# Tuning a nanobody against a DUF1330 protein

The surface this nanobody covers is a patch of helices on a DUF1330 domain-containing protein from Roseobacteraceae. Alanine, glycine and proline make up much of it, alongside larger nonpolar side chains and several charged ones.

Target sequence: MSTQTPVFLVASLQVEDMGSFQAGYVAPLKVINDRHGVEAIVATPQLTALEGELKANVMAVLRFPSQVALDAWYADPDYLPLIEARQAATDQSVSTLVALTPMA

Starting nanobody (VHH): QVKLEESGGGLVQAGGSLRLSCAASGRTDSIYFMGWFRQTPGKERELVAAIIRSGGSTHYADSVKGRFTISRDNAKSTVYLQMNSLKPEDTAVYYCAAFEKETFDDYWGPGTQVTVSS

The two are predicted to dock like this:
Amino acid sequence: MSTQTPVFLVASLQVEDMGSFQAGYVAPLKVINDRHGVEAIVATPQLTALEGELKANVMAVLRFPSQVALDAWYADPDYLPLIEARQAATDQSVSTLVALTPMA
Amino acid sequence: QVKLEESGGGLVQAGGSLRLSCAASGRTDSIYFMGWFRQTPGKERELVAAIIRSGGSTHYADSVKGRFTISRDNAKSTVYLQMNSLKPEDTAVYYCAAFEKETFDDYWGPGTQVTVSS
């Protein structure tokens, strides 16, 4: 039995300005991720649709040590400008960040 | 507008030390991220070390952890990269970068060459 249950965030993003996205979001995000114990399982533009219409050109899976860590990460005051940077560089009509909580 | 000016690069023997400086000028109050990147010919630019404005929080590439330290001078909007125990594989052009919250613009310095001889 673990006192921490990992949770996952799946980012599915249509990036419109890759340079701004990488410089203004991805690079500074590494600082925030280190602070909260976040592990990037995979983050890649190399996507192959097996079924259905793919509306993203970048996807990432991030592992958080707990729901508390994910909540703290998303509410981190230093993450707020990164939210703005991500949204400015992506198409918000099709881009999502989804938290996945394992079932008990 | 933000202008970045780098200094401190040069030639050093393996095991030596260098300190890079990056001075930011202009409207720097909305900068939330500053960092050092490096690039060798034929390779992609890689993040070496980063610091965010809210003081203290840093990130280091695995290849430099324990050897490099990023720090900030609050009075001058300057970031430093102290590079100790330098290795030939640290040879690269080092770029300072900053990102501004309000305009979402990224700013880059012209780069400074660091060459570590064996």

Residues are numbered sequentially along each chain, without an antibody numbering scheme. All structures and outcomes here are computed predictions that have not been tested experimentally.

The nanobody starts out using all three binding loops. CDR1 lies around target Pro28, CDR2 around Val31 and Asp78, and CDR3 spans from Ala23 to Ala88, while framework residues touch Ala27. Each round makes one substitution in the best design so far.

## Round 1: serine 54 to tryptophan

Changing serine 54 to tryptophan is a predicted loss for binding. In CDR2, Ser54 hydrogen-bonds to target Asp78. The variant cannot be placed reliably on the target, so its contacts are unknown, but a bulky ring may be a poor match for this polar spot. Serine stays.

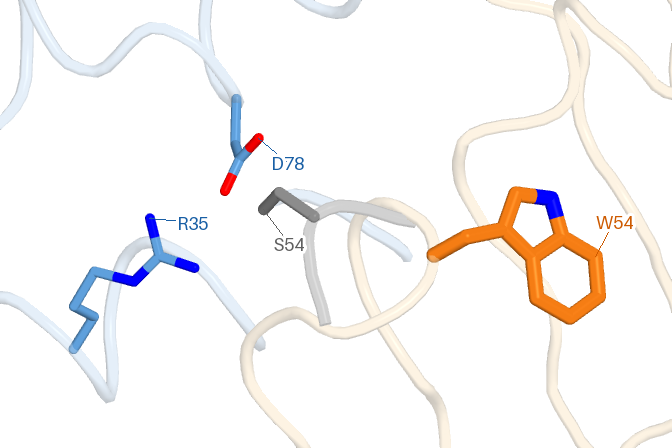
Serine 54 (old side chain, gray) to tryptophan (new, orange), overlaid on the earlier pose near target Arg35 and Asp78 (blue). Only one of the repeated predictions is pictured each time, with dashes for its possible hydrogen bonds; some don't hold up in repeat predictions, and the text doesn't count them.

## Round 2: serine 57 to glycine

Next to the best design so far, the serine 57 to glycine variant is predicted to bind worse. Ser57, also in CDR2, hydrogen-bonds to target Arg35. Glycine has no hydroxyl and makes a loop more flexible, and either could explain why no dependable binding position emerges. Serine is kept.

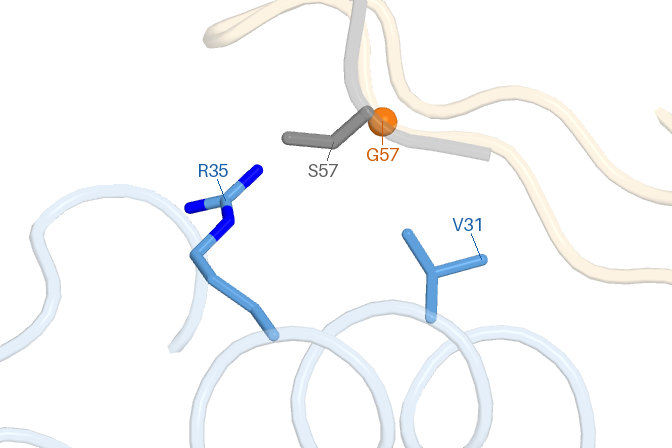
Serine 57 to glycine, with target Val31 and Arg35.

## Round 3: serine 54 to lysine

With serine 54 changed to lysine, computed binding falls below that of the best design so far. A positive charge might seem a natural partner for target Asp78, which accepts serine's hydrogen bond. Yet the variant's placement is uncertain, perhaps because lysine is too long for so close a partner. Ser54 remains.

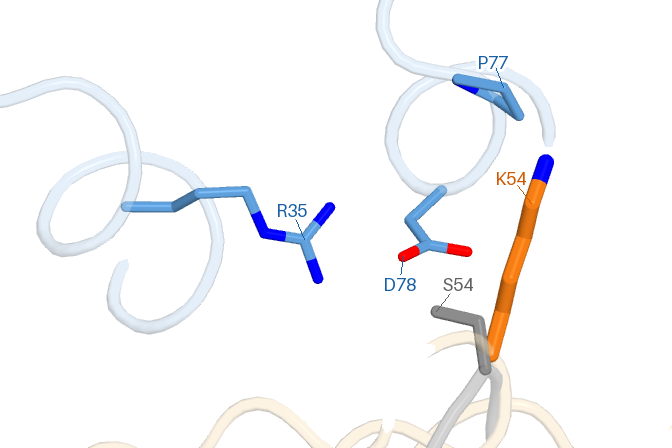
Serine 54 to lysine, overlaid on the earlier pose near target Arg35, Pro77 and Asp78.

## Round 4: phenylalanine 33 to leucine

For predicted binding, phenylalanine 33 to leucine is detrimental. In CDR1, Phe33 rests against target Ala27 and Pro28, whereas the leucine variant has no trustworthy fit. Aromatic faces often stack well on proline, so hydrophobicity alone may be insufficient here. The substitution is dropped.

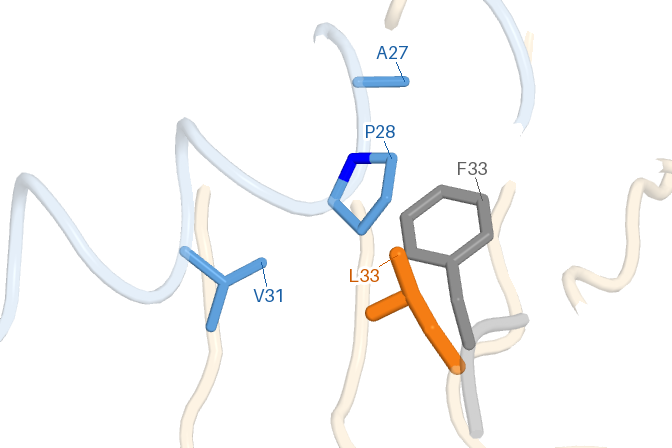
Phenylalanine 33 to leucine, overlaid on the earlier pose near target Ala27, Pro28 and Val31.

## Round 5: isoleucine 52 to threonine

Isoleucine 52 to threonine is a predicted step back from the best design so far. Ile52 in CDR2 lies against target Val31 and Asp78. Threonine is similarly branched but smaller and more polar, so it probably covers the valine less well, although its own contacts cannot be assigned. Isoleucine stays.

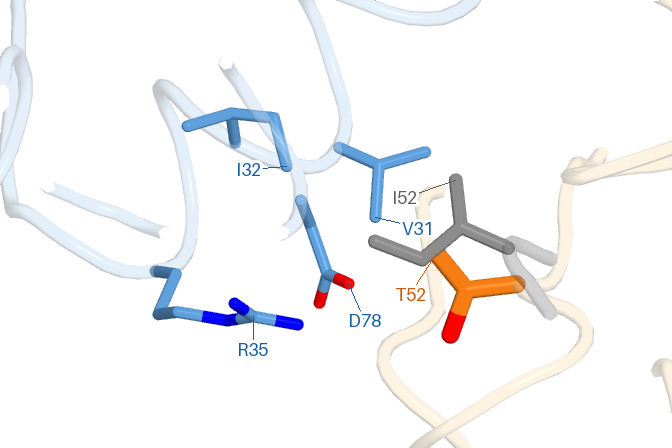
Isoleucine 52 to threonine, overlaid on the earlier pose near target Val31, Ile32, Arg35 and Asp78.

## Round 6: histidine 59 to arginine

Histidine 59 to arginine reads as a loss for modelled binding. His59 in CDR2 sits against target Lys30, Val31 and Asp34 and hydrogen-bonds to the aspartate. Arginine could in principle pair with Asp34, but it would also bring positive charge near Lys30. The variant's position is too uncertain to test that idea, and histidine is retained.

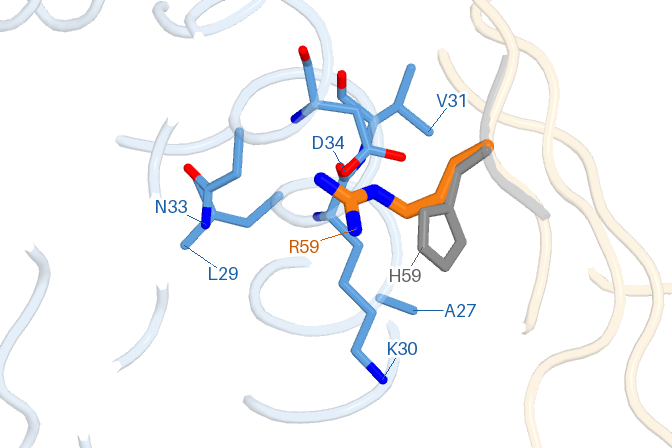
Histidine 59 to arginine, overlaid on the earlier pose near target Lys30, Val31 and Asp34.

## Round 7: tyrosine 32 to lysine

Compared with the best design so far, the tyrosine 32 to lysine variant is expected to bind worse. Tyr32 in CDR1 hydrogen-bonds to the backbone of target Gly24 and contacts Pro28, Pro81 and Leu82, bridging separate stretches of the chain. The lysine variant finds no convincing fit, plausibly because a flexible, charged chain suits those nonpolar residues poorly. Tyrosine stays.

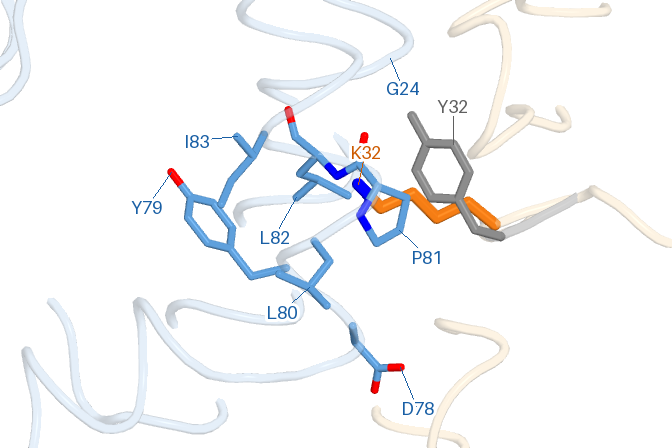
Tyrosine 32 to lysine, overlaid on the earlier pose near target Gly24, Asp78, Pro81 and Leu82.

## Round 8: phenylalanine 104 to histidine

Changing phenylalanine 104 to histidine yields a gain in predicted binding over the best design so far. In CDR3, Phe104 touches target Glu84, Ala85 and Ala88, while histidine touches only Glu84 and Ala85. Added contact therefore cannot be the evident cause, though a smaller, polar ring may be a better neighbor for the glutamate. His104 is carried forward.

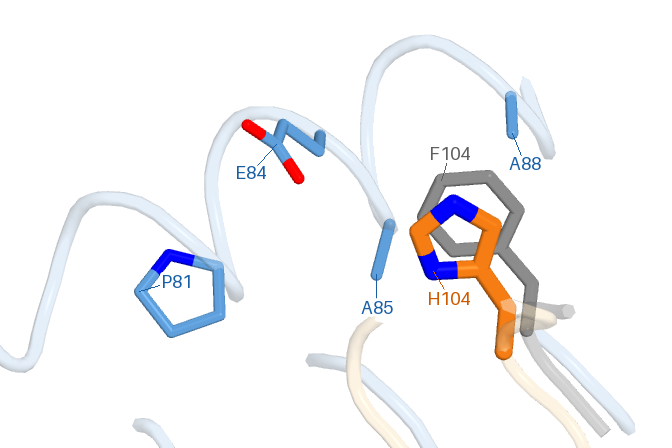
Phenylalanine 104 to histidine, with target Pro81, Glu84, Ala85 and Ala88.

## Round 9: histidine 104 to methionine

Histidine 104 to methionine is harmful to computed binding. Histidine's contacts with target Glu84 and Ala85 give way to a complex of doubtful geometry. Methionine is flexible and largely nonpolar, so the result fits a preference for a compact polar ring beside the glutamate. His104 stays.

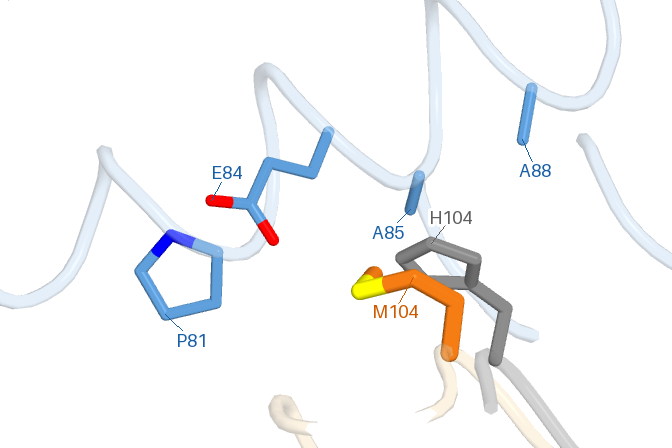
Histidine 104 to methionine, with target Pro81, Glu84, Ala85 and Ala88.

## Round 10: serine 54 to asparagine

Serine 54 to asparagine brings essentially no predicted change from the best design so far. Asparagine gives up the hydrogen bond to target Asp78 and only grazes that residue and Arg35. This suggests that being small, neutral and polar matters more here than making that particular bond. With nothing gained, Ser54 is kept.

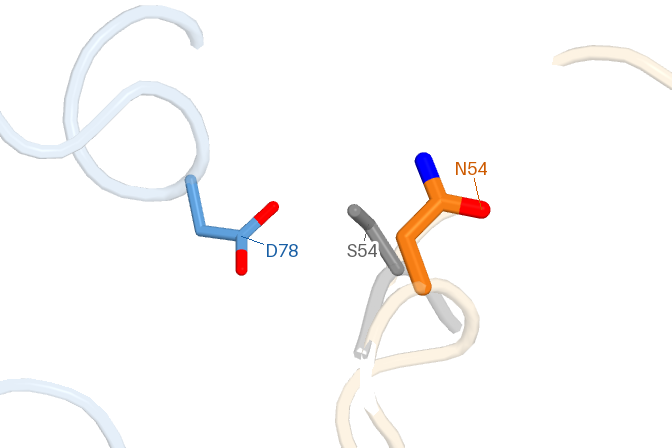
Serine 54 to asparagine, with target Asp78.

## Round 11: histidine 59 to serine

Histidine 59 to serine amounts to a large loss for predicted binding. Serine can form hydrogen bonds, but it is probably too short to cover target Lys30 and Val31 and reach Asp34 as histidine does. As with arginine, no reliable arrangement emerges, which hints that the ring's size and shape matter. His59 remains.

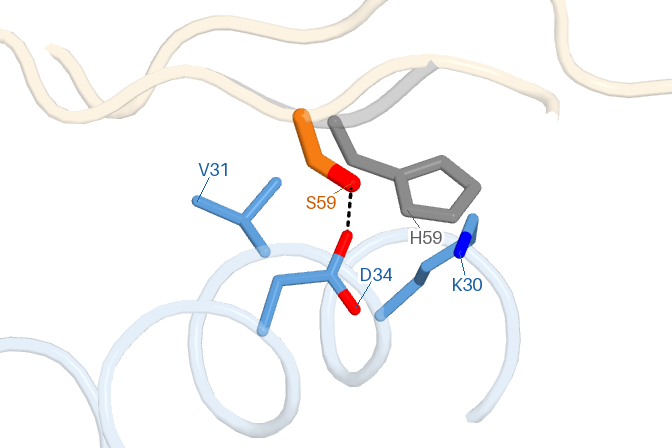
Histidine 59 to serine, with target Lys30, Val31 and Asp34.

## Round 12: phenylalanine 99 to alanine

Next to the best design so far, the phenylalanine 99 to alanine variant is predicted to bind far better. At this stage Phe99 in CDR3 leans on target Ala23 and Pro28, whereas alanine merely brushes Ala23 and Gly24.

The interface also shifts elsewhere. Binder Tyr32 gains contact with target Gly24, framework Leu47 with target Lys30, and binder Ile52 with target Pro28, while binder Lys101 leaves target Pro81. One reading is that removing the bulky ring lets its neighbors settle against the helix. Ala99 is carried forward with His104.

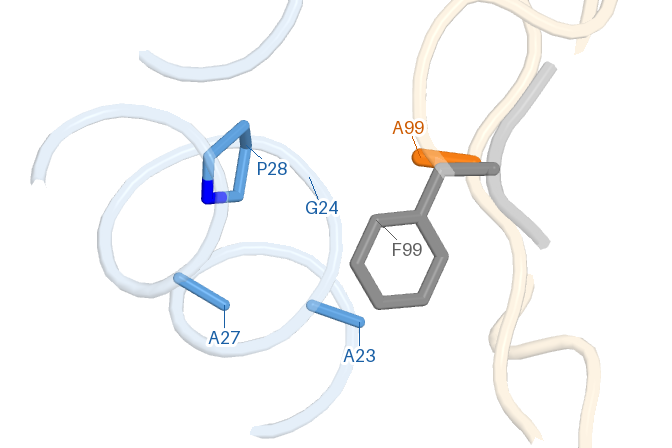
Phenylalanine 99 to alanine, with target Ala23, Gly24, Ala27 and Pro28.

## Round 13: isoleucine 52 to phenylalanine

With isoleucine 52 changed to phenylalanine, modelled binding drops far below that of the best design so far. Ile52 now fits against target Pro28, Val31 and Asp78, and the variant has no credible placement. A rigid ring may crowd this site. Together with the threonine result, this points to a medium-sized aliphatic side chain, and isoleucine stays.

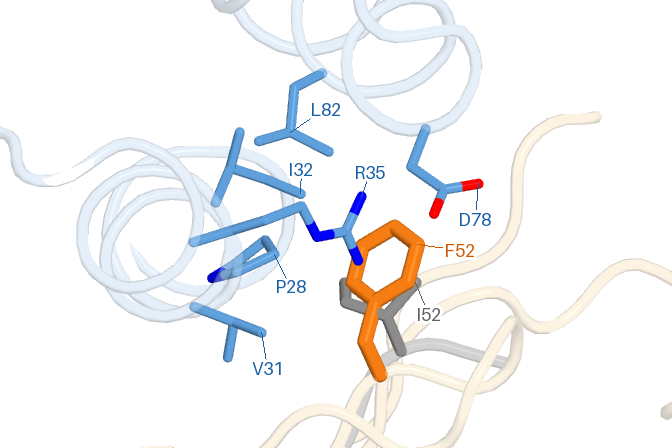
Isoleucine 52 to phenylalanine, with target Pro28, Val31, Ile32 and Asp78.

## Round 14: phenylalanine 33 to tryptophan

For predicted binding, phenylalanine 33 to tryptophan is beneficial. Tryptophan keeps the contacts with target Ala27 and Pro28, extends to Ala23 and hydrogen-bonds to that residue's backbone. Its broader ring and its NH donor, which phenylalanine lacks, likely suit a surface where small side chains leave the backbone accessible.

Elsewhere, binder Ile52 trades target Pro28 for Ile32, and binder Asp106 loses touch with target Gly19 but gains a hydrogen bond to Ser20. Trp33 joins Ala99 and His104.

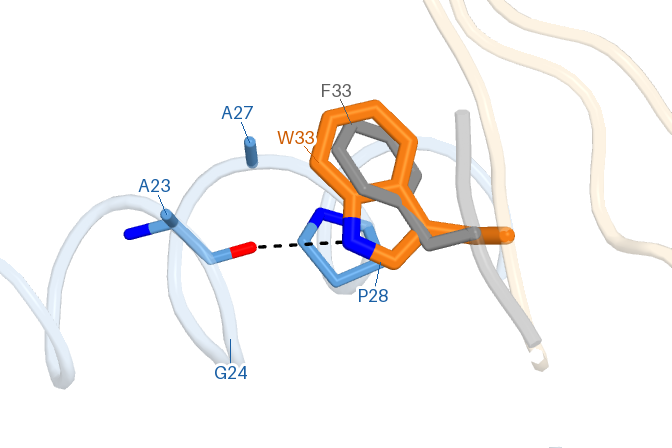
Phenylalanine 33 to tryptophan, with target Ala23, Gly24, Ala27 and Pro28.

## Round 15: serine 54 to leucine

Serine 54 to leucine is a computed regression from the best design so far. The hydrogen bond to target Asp78 becomes a glancing contact. Asparagine loses the same bond without penalty, so the likelier problem is a larger, nonpolar group beside a charged one. Serine is retained.

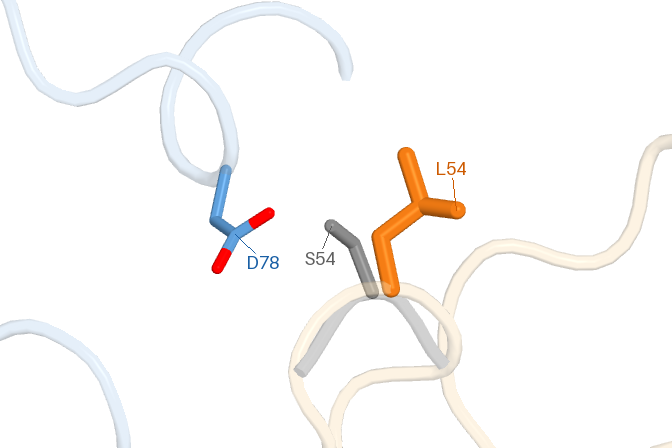
Serine 54 to leucine, with target Asp78.

## Round 16: histidine 104 to phenylalanine

Returning histidine 104 to phenylalanine comes out as a large loss for predicted binding. In the current design histidine touches target Glu84 and Ala88, while phenylalanine touches Glu84 and Ala85. That small shift does not explain the size of the loss, but the direction agrees with round 8 and with a preference for polarity near Glu84. His104 stays.

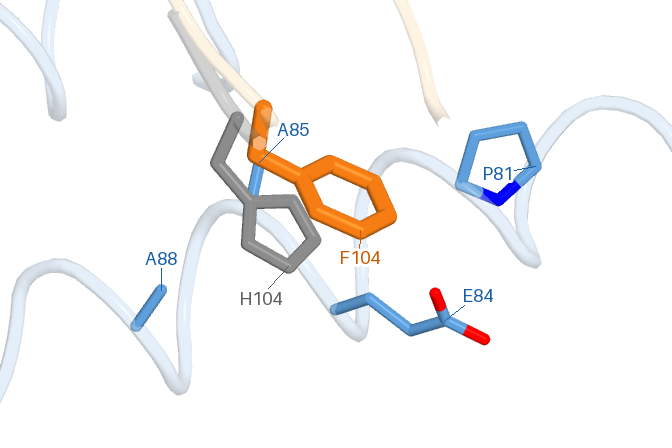
Histidine 104 to phenylalanine, with target Pro81, Glu84, Ala85 and Ala88.

## Round 17: serine 57 to arginine

Against the best design so far, the serine 57 to arginine variant is expected to bind far worse. Ser57 hydrogen-bonds to target Arg35, so the substitution would put a long, positive side chain beside another. Repulsion or crowding is plausible, though the new contacts cannot be read with confidence. Serine remains.

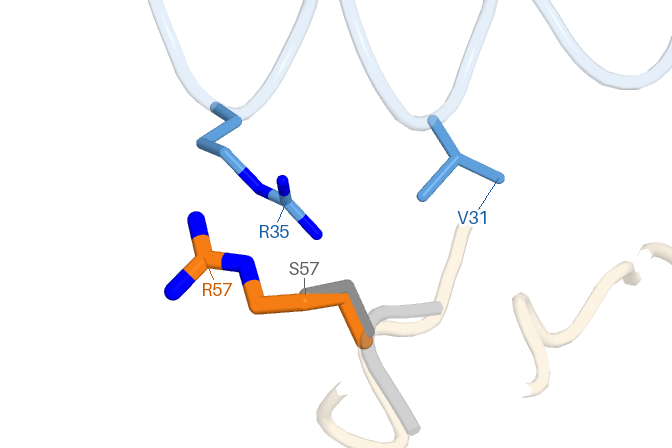
Serine 57 to arginine, overlaid on the earlier pose near target Val31 and Arg35.

## Round 18: tryptophan 33 to isoleucine

Changing tryptophan 33 to isoleucine gives a large loss in computed binding relative to the best design so far. Tryptophan covers target Ala23, Ala27 and Pro28 and bonds to the Ala23 backbone. Isoleucine has neither a flat face nor a side-chain donor, and the variant's placement is unresolved. Like the leucine result, this suggests a need for an aromatic ring. Trp33 is kept.

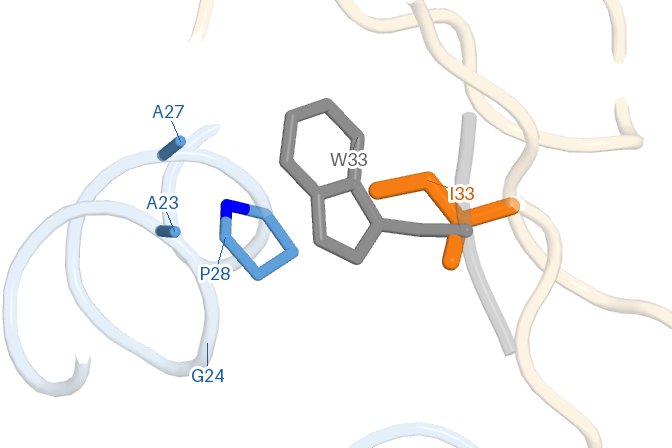
Tryptophan 33 to isoleucine, with target Ala23, Gly24, Ala27 and Pro28.

## The resulting design

The best design overall combines phenylalanine 33 to tryptophan, phenylalanine 99 to alanine and phenylalanine 104 to histidine. It is predicted to bind far better than the starting nanobody, and its interface is modelled with confidence.

Final sequence: QVKLEESGGGLVQAGGSLRLSCAASGRTDSIYWMGWFRQTPGKERELVAAIIRSGGSTHYADSVKGRFTISRDNAKSTVYLQMNSLKPEDTAVYYCAAAEKETHDDYWGPGTQVTVSS

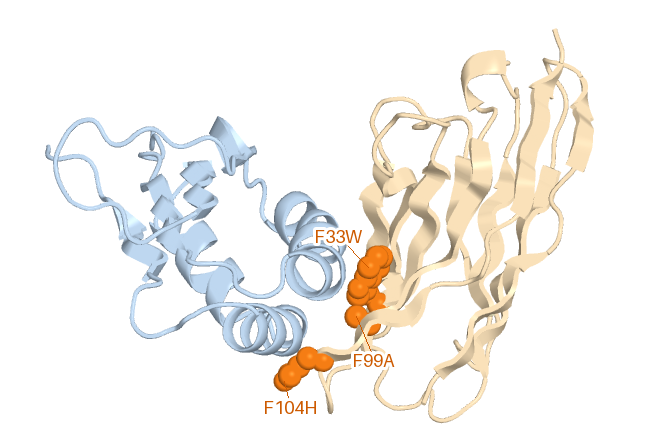
The whole final complex, with the target pale blue, the binder pale orange and the substituted side chains Trp33, Ala99 and His104 as orange spheres.

## What this target wants from a binder

In CDR1, the predictions favor aromatic side chains that can also hydrogen-bond. Binder Tyr32 and Trp33 cover the target's nonpolar surface, including Ala27, Pro28, Pro81 and Leu82, and bond to its backbone at Gly24 and Ala23.

In CDR2, they favor a medium aliphatic residue, Ile52, against target Val31 and Ile32, and a compact polar ring, His59, across target Lys30, Val31 and Asp34. Small, neutral polar residues suit the charged spots: serine or asparagine at 54 beside target Asp78, and serine at 57 beside target Arg35.

In CDR3, they favor a small alanine at 99 and histidine at 104, next to target Glu84. Binder Asp106 and framework Leu47 also make contact, but no substitution tests them.

The predictions argue against aliphatic replacements at 33, phenylalanine at 52, 99 or 104, methionine at 104 and bulky residues at 54. They also disfavor the smaller residues tried at 52, 57 and 59, and the long, positive side chains tried at 32, 54, 57 and 59, even where a target aspartate is nearby.